User: What surface does this nanobody cover on its target, a LexA repressor DNA-binding domain-containing protein from Streptomyces?

Target: MHRVEHLTDIQERILRCIRQAIVDHGEAPTVREIGDAVGMSSRSSVHYQLVELEAKHAIVREPGRSRGIRLA

Starting nanobody: QVQLQESGGGLVQAGGSLRLSCTTSGFTFSFSDLSWFRQAPGEEREFVGAIYVFAEIIDYADSVKGRFTISRDNAKNTFYLQMNSLKTEDTAVYYCAKRRYPGASRRASEYAYWGQGTQVTVSS

This is the structural model for those sequences.
């Protein structure tokens, strides 16, 4: 069941970054690569946004894998 | 395959203007970070400016701020450098470049893909 959620501006940019990395490279970006791409130097800030994106059902994360993000 | 091709270089008098183009293929242009670098003979490659798409920033080296403008045309997959108020010190081969992954960087060593370059010569 996919719930309808709005994304914040930074969440939308992160999601686009994830989608584009999969299109261009066949695999998800790391947390560091996401931060670099969107201009967030803090890994904890990136991590917070990924938790929110998962709660909004935009992504699924596989724990323990650096490239474990998948699109929902 | 990522391909970058610069054009629009030439000989121009100091104070003049020139527009460089970088035509691209092999990647999704509208969602890609792209940069201009330049290299004078015997010098290291020097950062000129960049568009960072996901950060929503256009970045310029201090030496070109106010004189150079970066733009792009997504319909043509083309990345531009408008150079105004040119100085003899702007004489160089100009390159467009792309990192493998998006992210802000002014370091040439962090760029994976390069065009062949276009010569800009500014005479006094």
């Amino acid at each position: 069941m996919h719930r309808v959620e709005h994304l914040t501006d930074i969440q939308e940019r992160i999601l686009r970054c994830i989608r584009q990395a999969i299109v261009d490279h066949g695999e998800a970006p790391t947390v560091r690569e996401i931060g670099d791409a969107v201009g967030m130097s803090s890994r904890s800030s990136v991590h917070y946004q990924l938790v929110e994106l998962e709660a909004k059902h935009a992504i699924v994360r596989e724990p323990g894998r650096s490239r474990g993000i998948r699109l929902a | 395959q990522v391909q970058l091709q610069e054009s629009g270089g030439g000989l121009v008098q100091a104070g003049g203007s020139l527009r460089l183009s970088c035509t691209t293929s092999g990647f999704t242009f509208s969602f890609s970070d792209l940069s201009w670098f330049r290299q004078a003979p015997g010098e290291e490659r020097e950062f000129v400016g960049a568009i960072y798409v996901f950060a929503e920033i256009i970045d310029y080296a201090d030496s070109v701020k106010g004189r150079f403008t970066i733009s792009r045309d997504n319909a043509k997959n083309t990345f531009y450098l408008q150079m105004n108020s040119l100085k003899t010190e702007d004489t160089a081969v100009y390159y467009c470049a792309k990192r493998r992954y998006p992210g802000a960087s002014r370091r040439a060593s962090e760029y994976a893909y390069w065009g062949q370059g276009t010569q800009v010569t500014v005479s006094s």

Advisor: It covers a mostly helical patch. CDR1 meets target Gln20, CDR2 lies against Arg13, Arg16, Cys17, Ala37 and Val38, and CDR3 reaches His25, Glu33 and Ala37. Numbering runs sequentially along each chain, without an antibody scheme. All structures and effects here come from computation, not experiment.

User: Each step mutates the incumbent, the best nanobody so far. What does F31L do?

Advisor: It is predicted to weaken binding. Leucine rests against target Gln20 as phenylalanine does, so the contacts leave the loss unexplained. The broader ring may fit better.

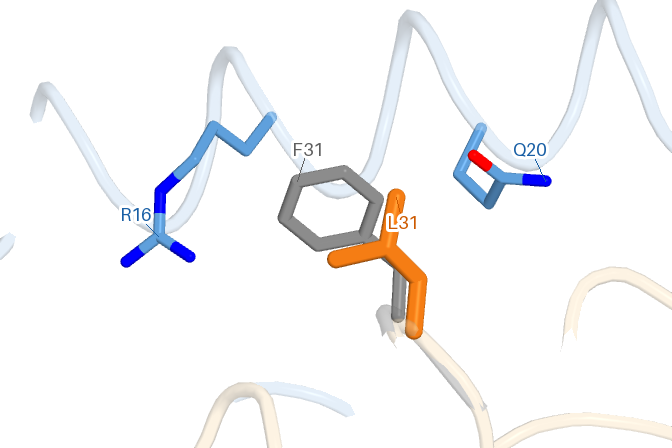
F31L is shown near target Arg16 and Gln20, with the old side chain gray, the new one orange and target residues blue. Dashes in these pictures mark polar contacts in a single prediction; the discussion ignores those that don't recur across predictions.

User: What about G103L in CDR3?

Advisor: Predicted affinity falls sharply. Glycine grazes target Asp36 and Ala37, while the leucine variant cannot be placed reliably. The loop may need glycine's small size or backbone freedom.

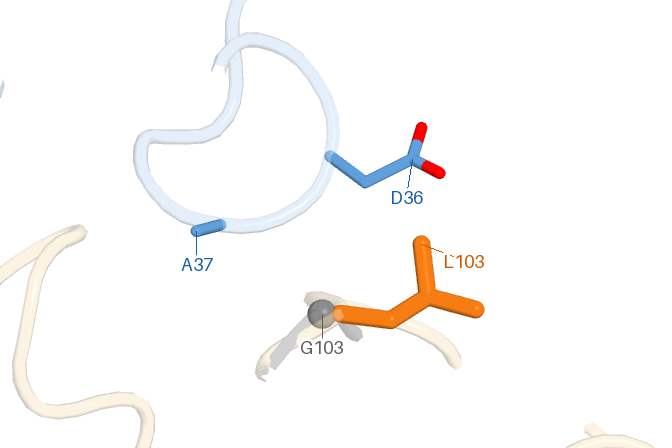
G103L is shown beside target Asp36 and Ala37.

User: And E56W in CDR2?

Advisor: This mutation is predicted to weaken binding. Glutamate forms a salt bridge with target Arg13, though it sits near the similarly charged Asp9. Tryptophan touches both, apparently without making up for the lost charge pair.

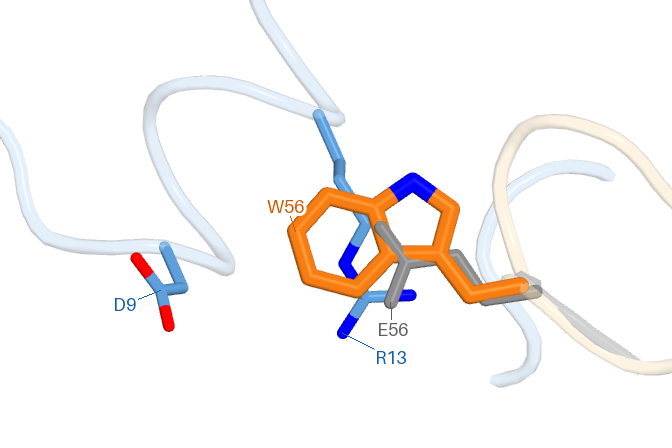
E56W appears with target Asp9 and Arg13.

User: How does P102K fare?

Advisor: Predicted binding is far weaker. This CDR3 proline sits against target Ala37, and lysine leaves no dependable binding arrangement. A long, charged chain may be hard to accommodate.

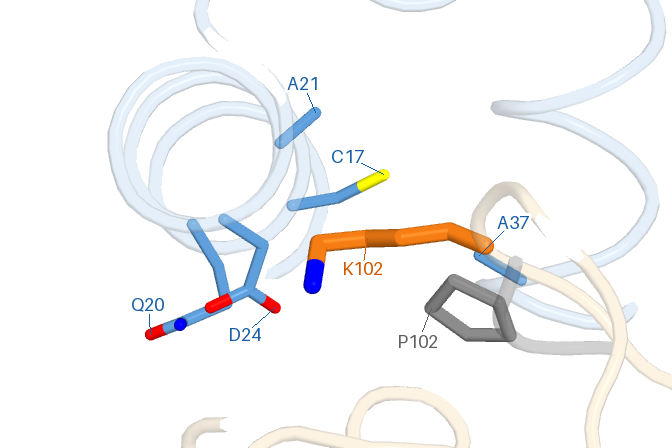
P102K is drawn with target Cys17, Gln20, Ala21, Asp24 and Ala37.

User: What happens with F54W?

Advisor: Predicted affinity falls steeply. Phenylalanine nestles among target Arg16, Cys17, Ala37 and Val38, with a backbone hydrogen bond to Arg13. With tryptophan the complex becomes uncertain, suggesting the larger ring does not fit.

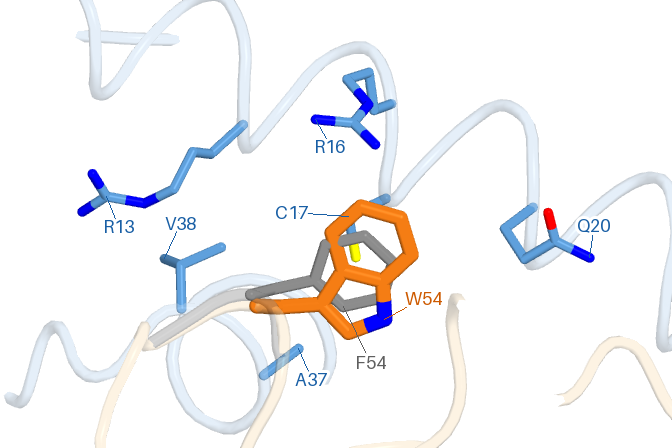
F54W is shown among target Arg13, Arg16, Cys17, Gln20, Ala37 and Val38.

User: And its neighbour, A55Y?

Advisor: It is predicted to weaken binding greatly. Alanine touches target Val38 and shares a backbone-to-backbone hydrogen bond with Ala37. The tyrosine variant finds no convincing placement, perhaps because its rigid ring crowds the helix end.

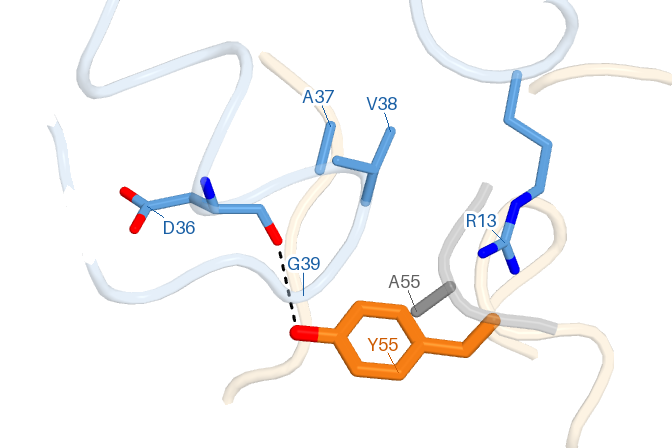
A55Y appears with target Arg13 and Asp36 through Gly39.

User: What does P102G do?

Advisor: Predicted affinity falls a long way. Proline's contact with target Ala37 gives way to an unreliable complex. Glycine offers no side chain for packing and may loosen the loop.

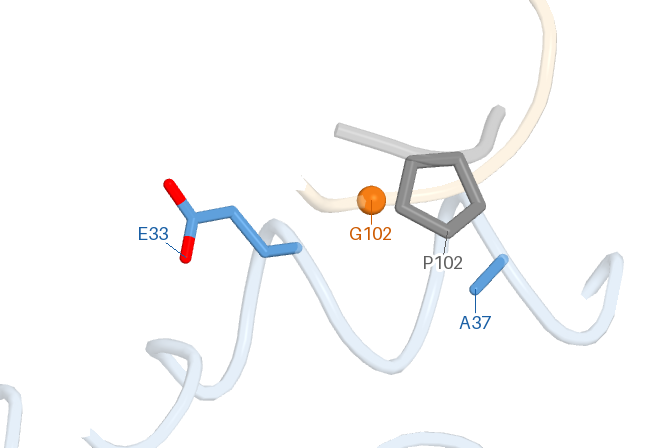
P102G is drawn near target Glu33 and Ala37.

User: How about T28K in CDR1?

Advisor: Predicted binding weakens. Lysine keeps threonine's contact with target Gln20 but loses the hydrogen bond to it.

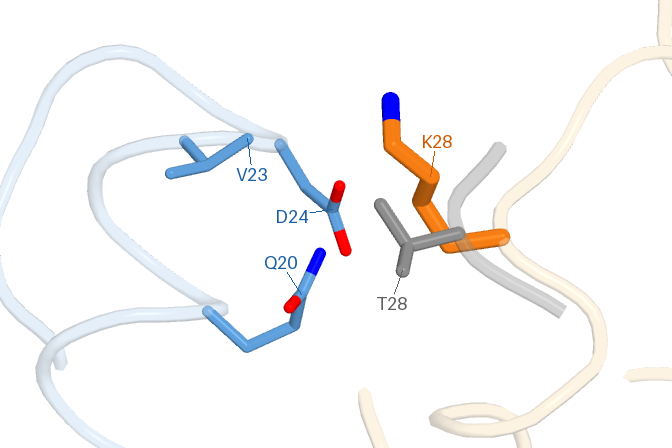
T28K is shown with target Gln20, Val23 and Asp24.

User: And T28R?

Advisor: Predicted affinity falls here too. Arginine leaves target Gln20 for Val23 and Asp24, forming a salt bridge with the latter. A new charge pair does not guarantee a gain.

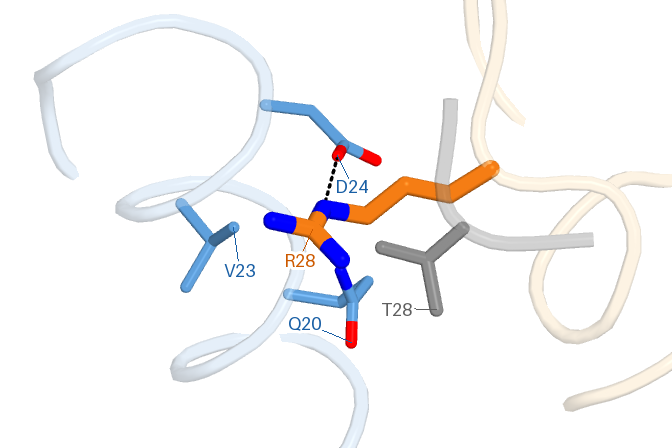
T28R appears beside target Gln20, Val23 and Asp24.

User: What about T28A?

Advisor: Predicted affinity is about unchanged, so the starting design remains the incumbent. Alanine only brushes target Gln20 and Asp24. Threonine's hydrogen bond therefore seems dispensable, and lysine and arginine may suffer from their length or charge.

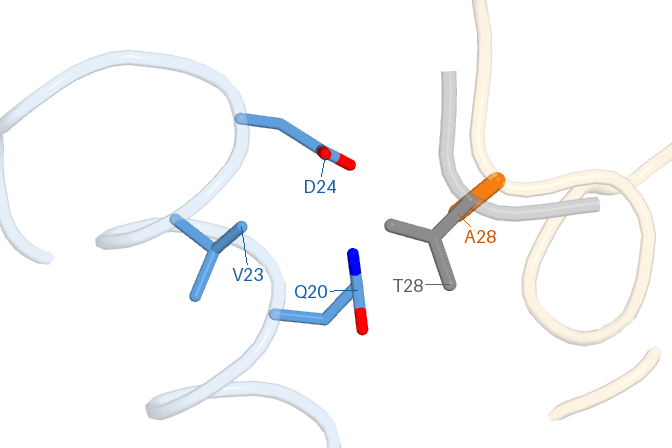
T28A is drawn with target Gln20, Val23 and Asp24.

User: What does A55M do?

Advisor: It is predicted to strengthen binding, and this design becomes the incumbent. Methionine gives up the backbone hydrogen bond to target Ala37 but lies against Gly39 as well as Val38. Its flexible chain may settle where tyrosine's ring cannot. Binder Glu56 also switches its salt bridge from target Arg13 to Arg16, which could contribute.

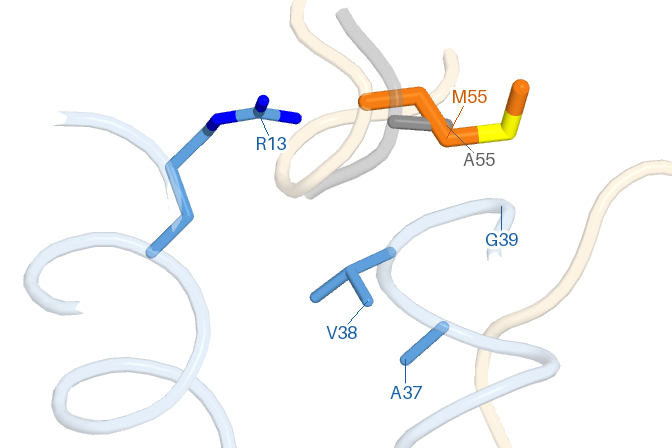
A55M is shown with target Arg13, Ala37, Val38 and Gly39.

User: How does P102N fare on that background?

Advisor: Predicted affinity rises, so the incumbent now carries A55M and P102N. Asparagine touches target Ala37 just as proline does, so that contact does not explain the gain. Elsewhere, binder Thr28 trades packing against target Gln20 for a backbone hydrogen bond to Asp24, and binder Glu56 loses its bridge to target Arg16. Asparagine may let the nanobody settle in a way lysine and glycine do not.

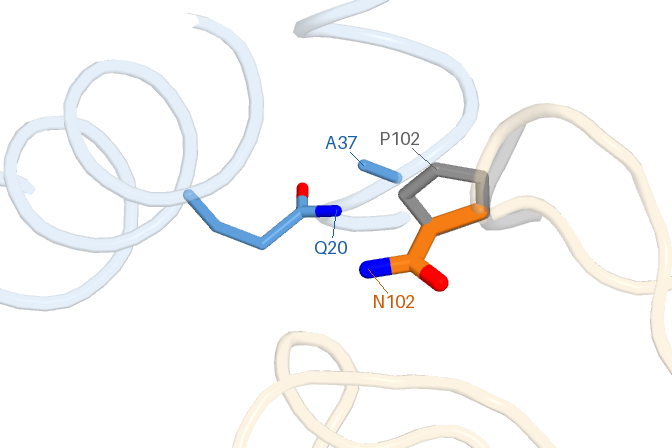
P102N appears near target Gln20 and Ala37.

User: And S109E in CDR3?

Advisor: This step leaves predicted binding much the same, and the incumbent stays. Neither serine nor glutamate makes lasting contact with the target.

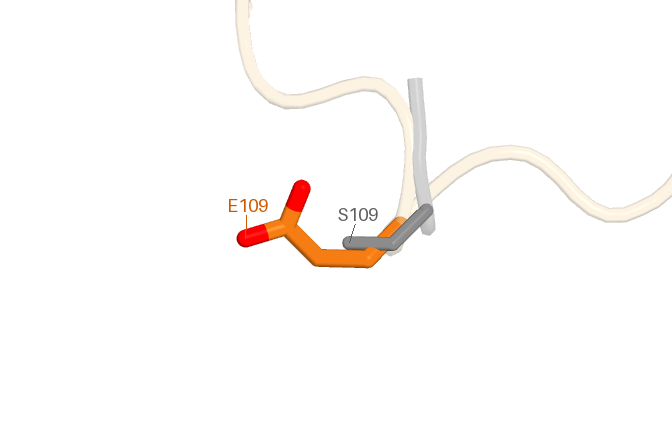
S109E is shown with no target residue close enough to draw.

User: What happens with E56G?

Advisor: The mutation is predicted to weaken binding. In the incumbent, glutamate lies against target Arg13 and again forms a salt bridge with it, whereas glycine holds no consistent contact. Binder Phe54 also loses a contact with target Gln20, so the effect may spread along the loop.

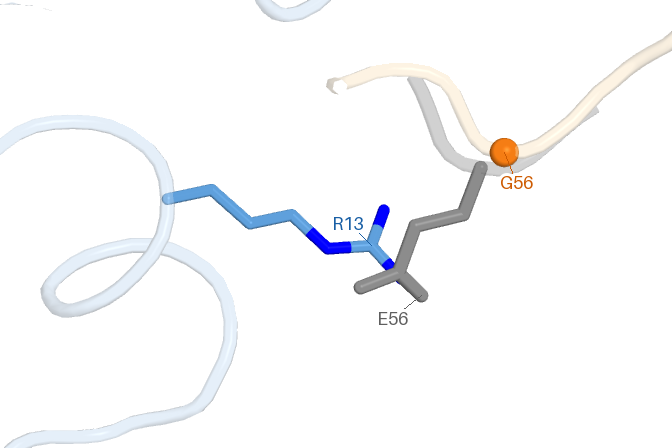
E56G is drawn beside target Arg13.

User: How about F31Y?

Advisor: Predicted affinity holds roughly level, so the incumbent keeps Phe31. Both rings lie against target Arg16 and Gln20, and the added hydroxyl brings no evident benefit.

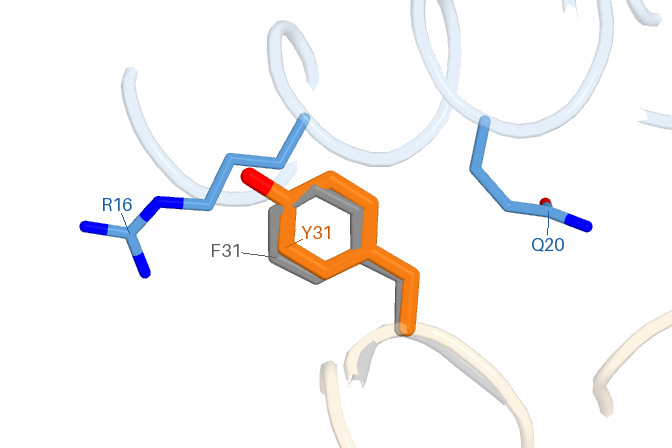
F31Y appears with target Arg16 and Gln20.

User: What does F54L do?

Advisor: Predicted affinity rises, and F54L joins the incumbent. Leucine keeps the backbone hydrogen bond to target Arg13 and the packing against Arg16, Cys17 and Val38, while shedding Gln20 and Ala37. Together with the earlier tryptophan result, this suggests a tight site where fit matters more than bulk.

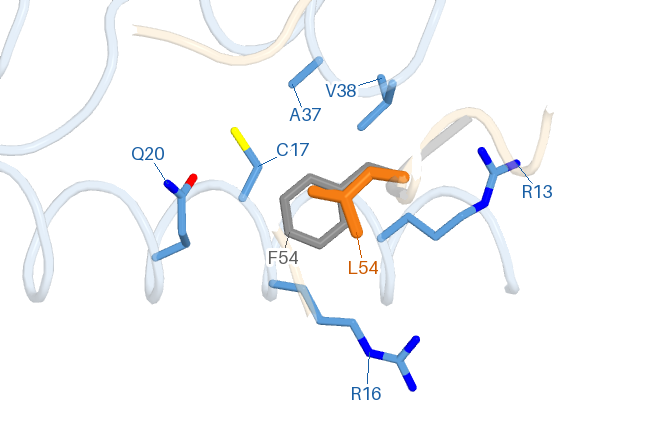
F54L is shown among target Arg13, Arg16, Cys17, Gln20, Ala37 and Val38.

User: And F27N in CDR1?

Advisor: It is predicted to weaken binding severely. Phenylalanine only skims target Asp24, yet the asparagine variant has no trustworthy placement. That slight contact hardly explains the loss, so the ring may instead support the loop's shape.

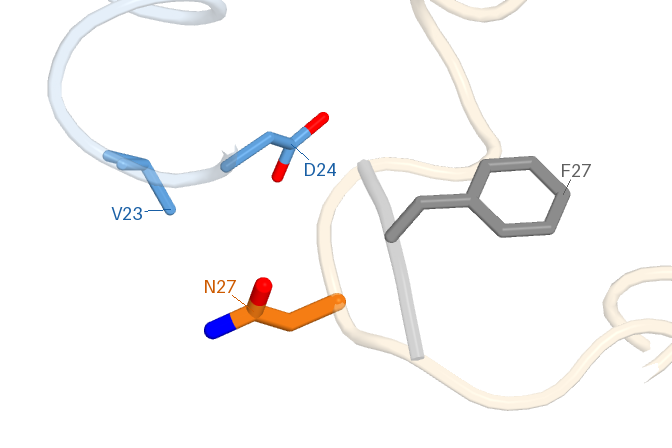
F27N is laid onto the earlier design's pose, near target Val23 and Asp24.

User: Which design is best overall?

Advisor: The incumbent carrying F54L, A55M and P102N, which is predicted to bind far more strongly than the start.

Its sequence: QVQLQESGGGLVQAGGSLRLSCTTSGFTFSFSDLSWFRQAPGEEREFVGAIYVLMEIIDYADSVKGRFTISRDNAKNTFYLQMNSLKTEDTAVYYCAKRRYNGASRRASEYAYWGQGTQVTVSS

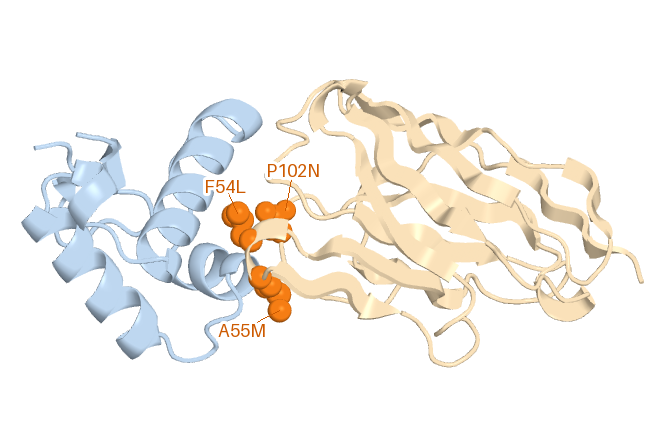
The whole final complex shows the target in pale blue and the binder in pale orange, with side chains that differ from the start as orange spheres.

User: What does this target want from a binder?

Advisor: In CDR2, the predictions favor moderately sized hydrophobic side chains: Leu54 against target Arg16, Cys17 and Val38, and flexible Met55 over target Val38 and Gly39. They also favor binder Glu56 beside target Arg13, although the final model shows packing there without a salt bridge.

In CDR3, they favor compact, polar Asn102 against target Ala37, followed by glycine at 103. Binder Arg100 makes a backbone hydrogen bond to target His25, and binder Tyr101 covers target His25 and Glu33, but no step tests either.

In CDR1, they favor keeping Phe27, an aromatic ring at 31 against target Arg16 and Gln20, and a small residue at 28, where threonine ends up hydrogen-bonded to target Asp24.

The predictions argue against tryptophan at binder position 54, tyrosine at 55, tryptophan or glycine at 56, long positive side chains at 28 or 102, glycine at 102, leucine at 31 or 103, and asparagine at 27.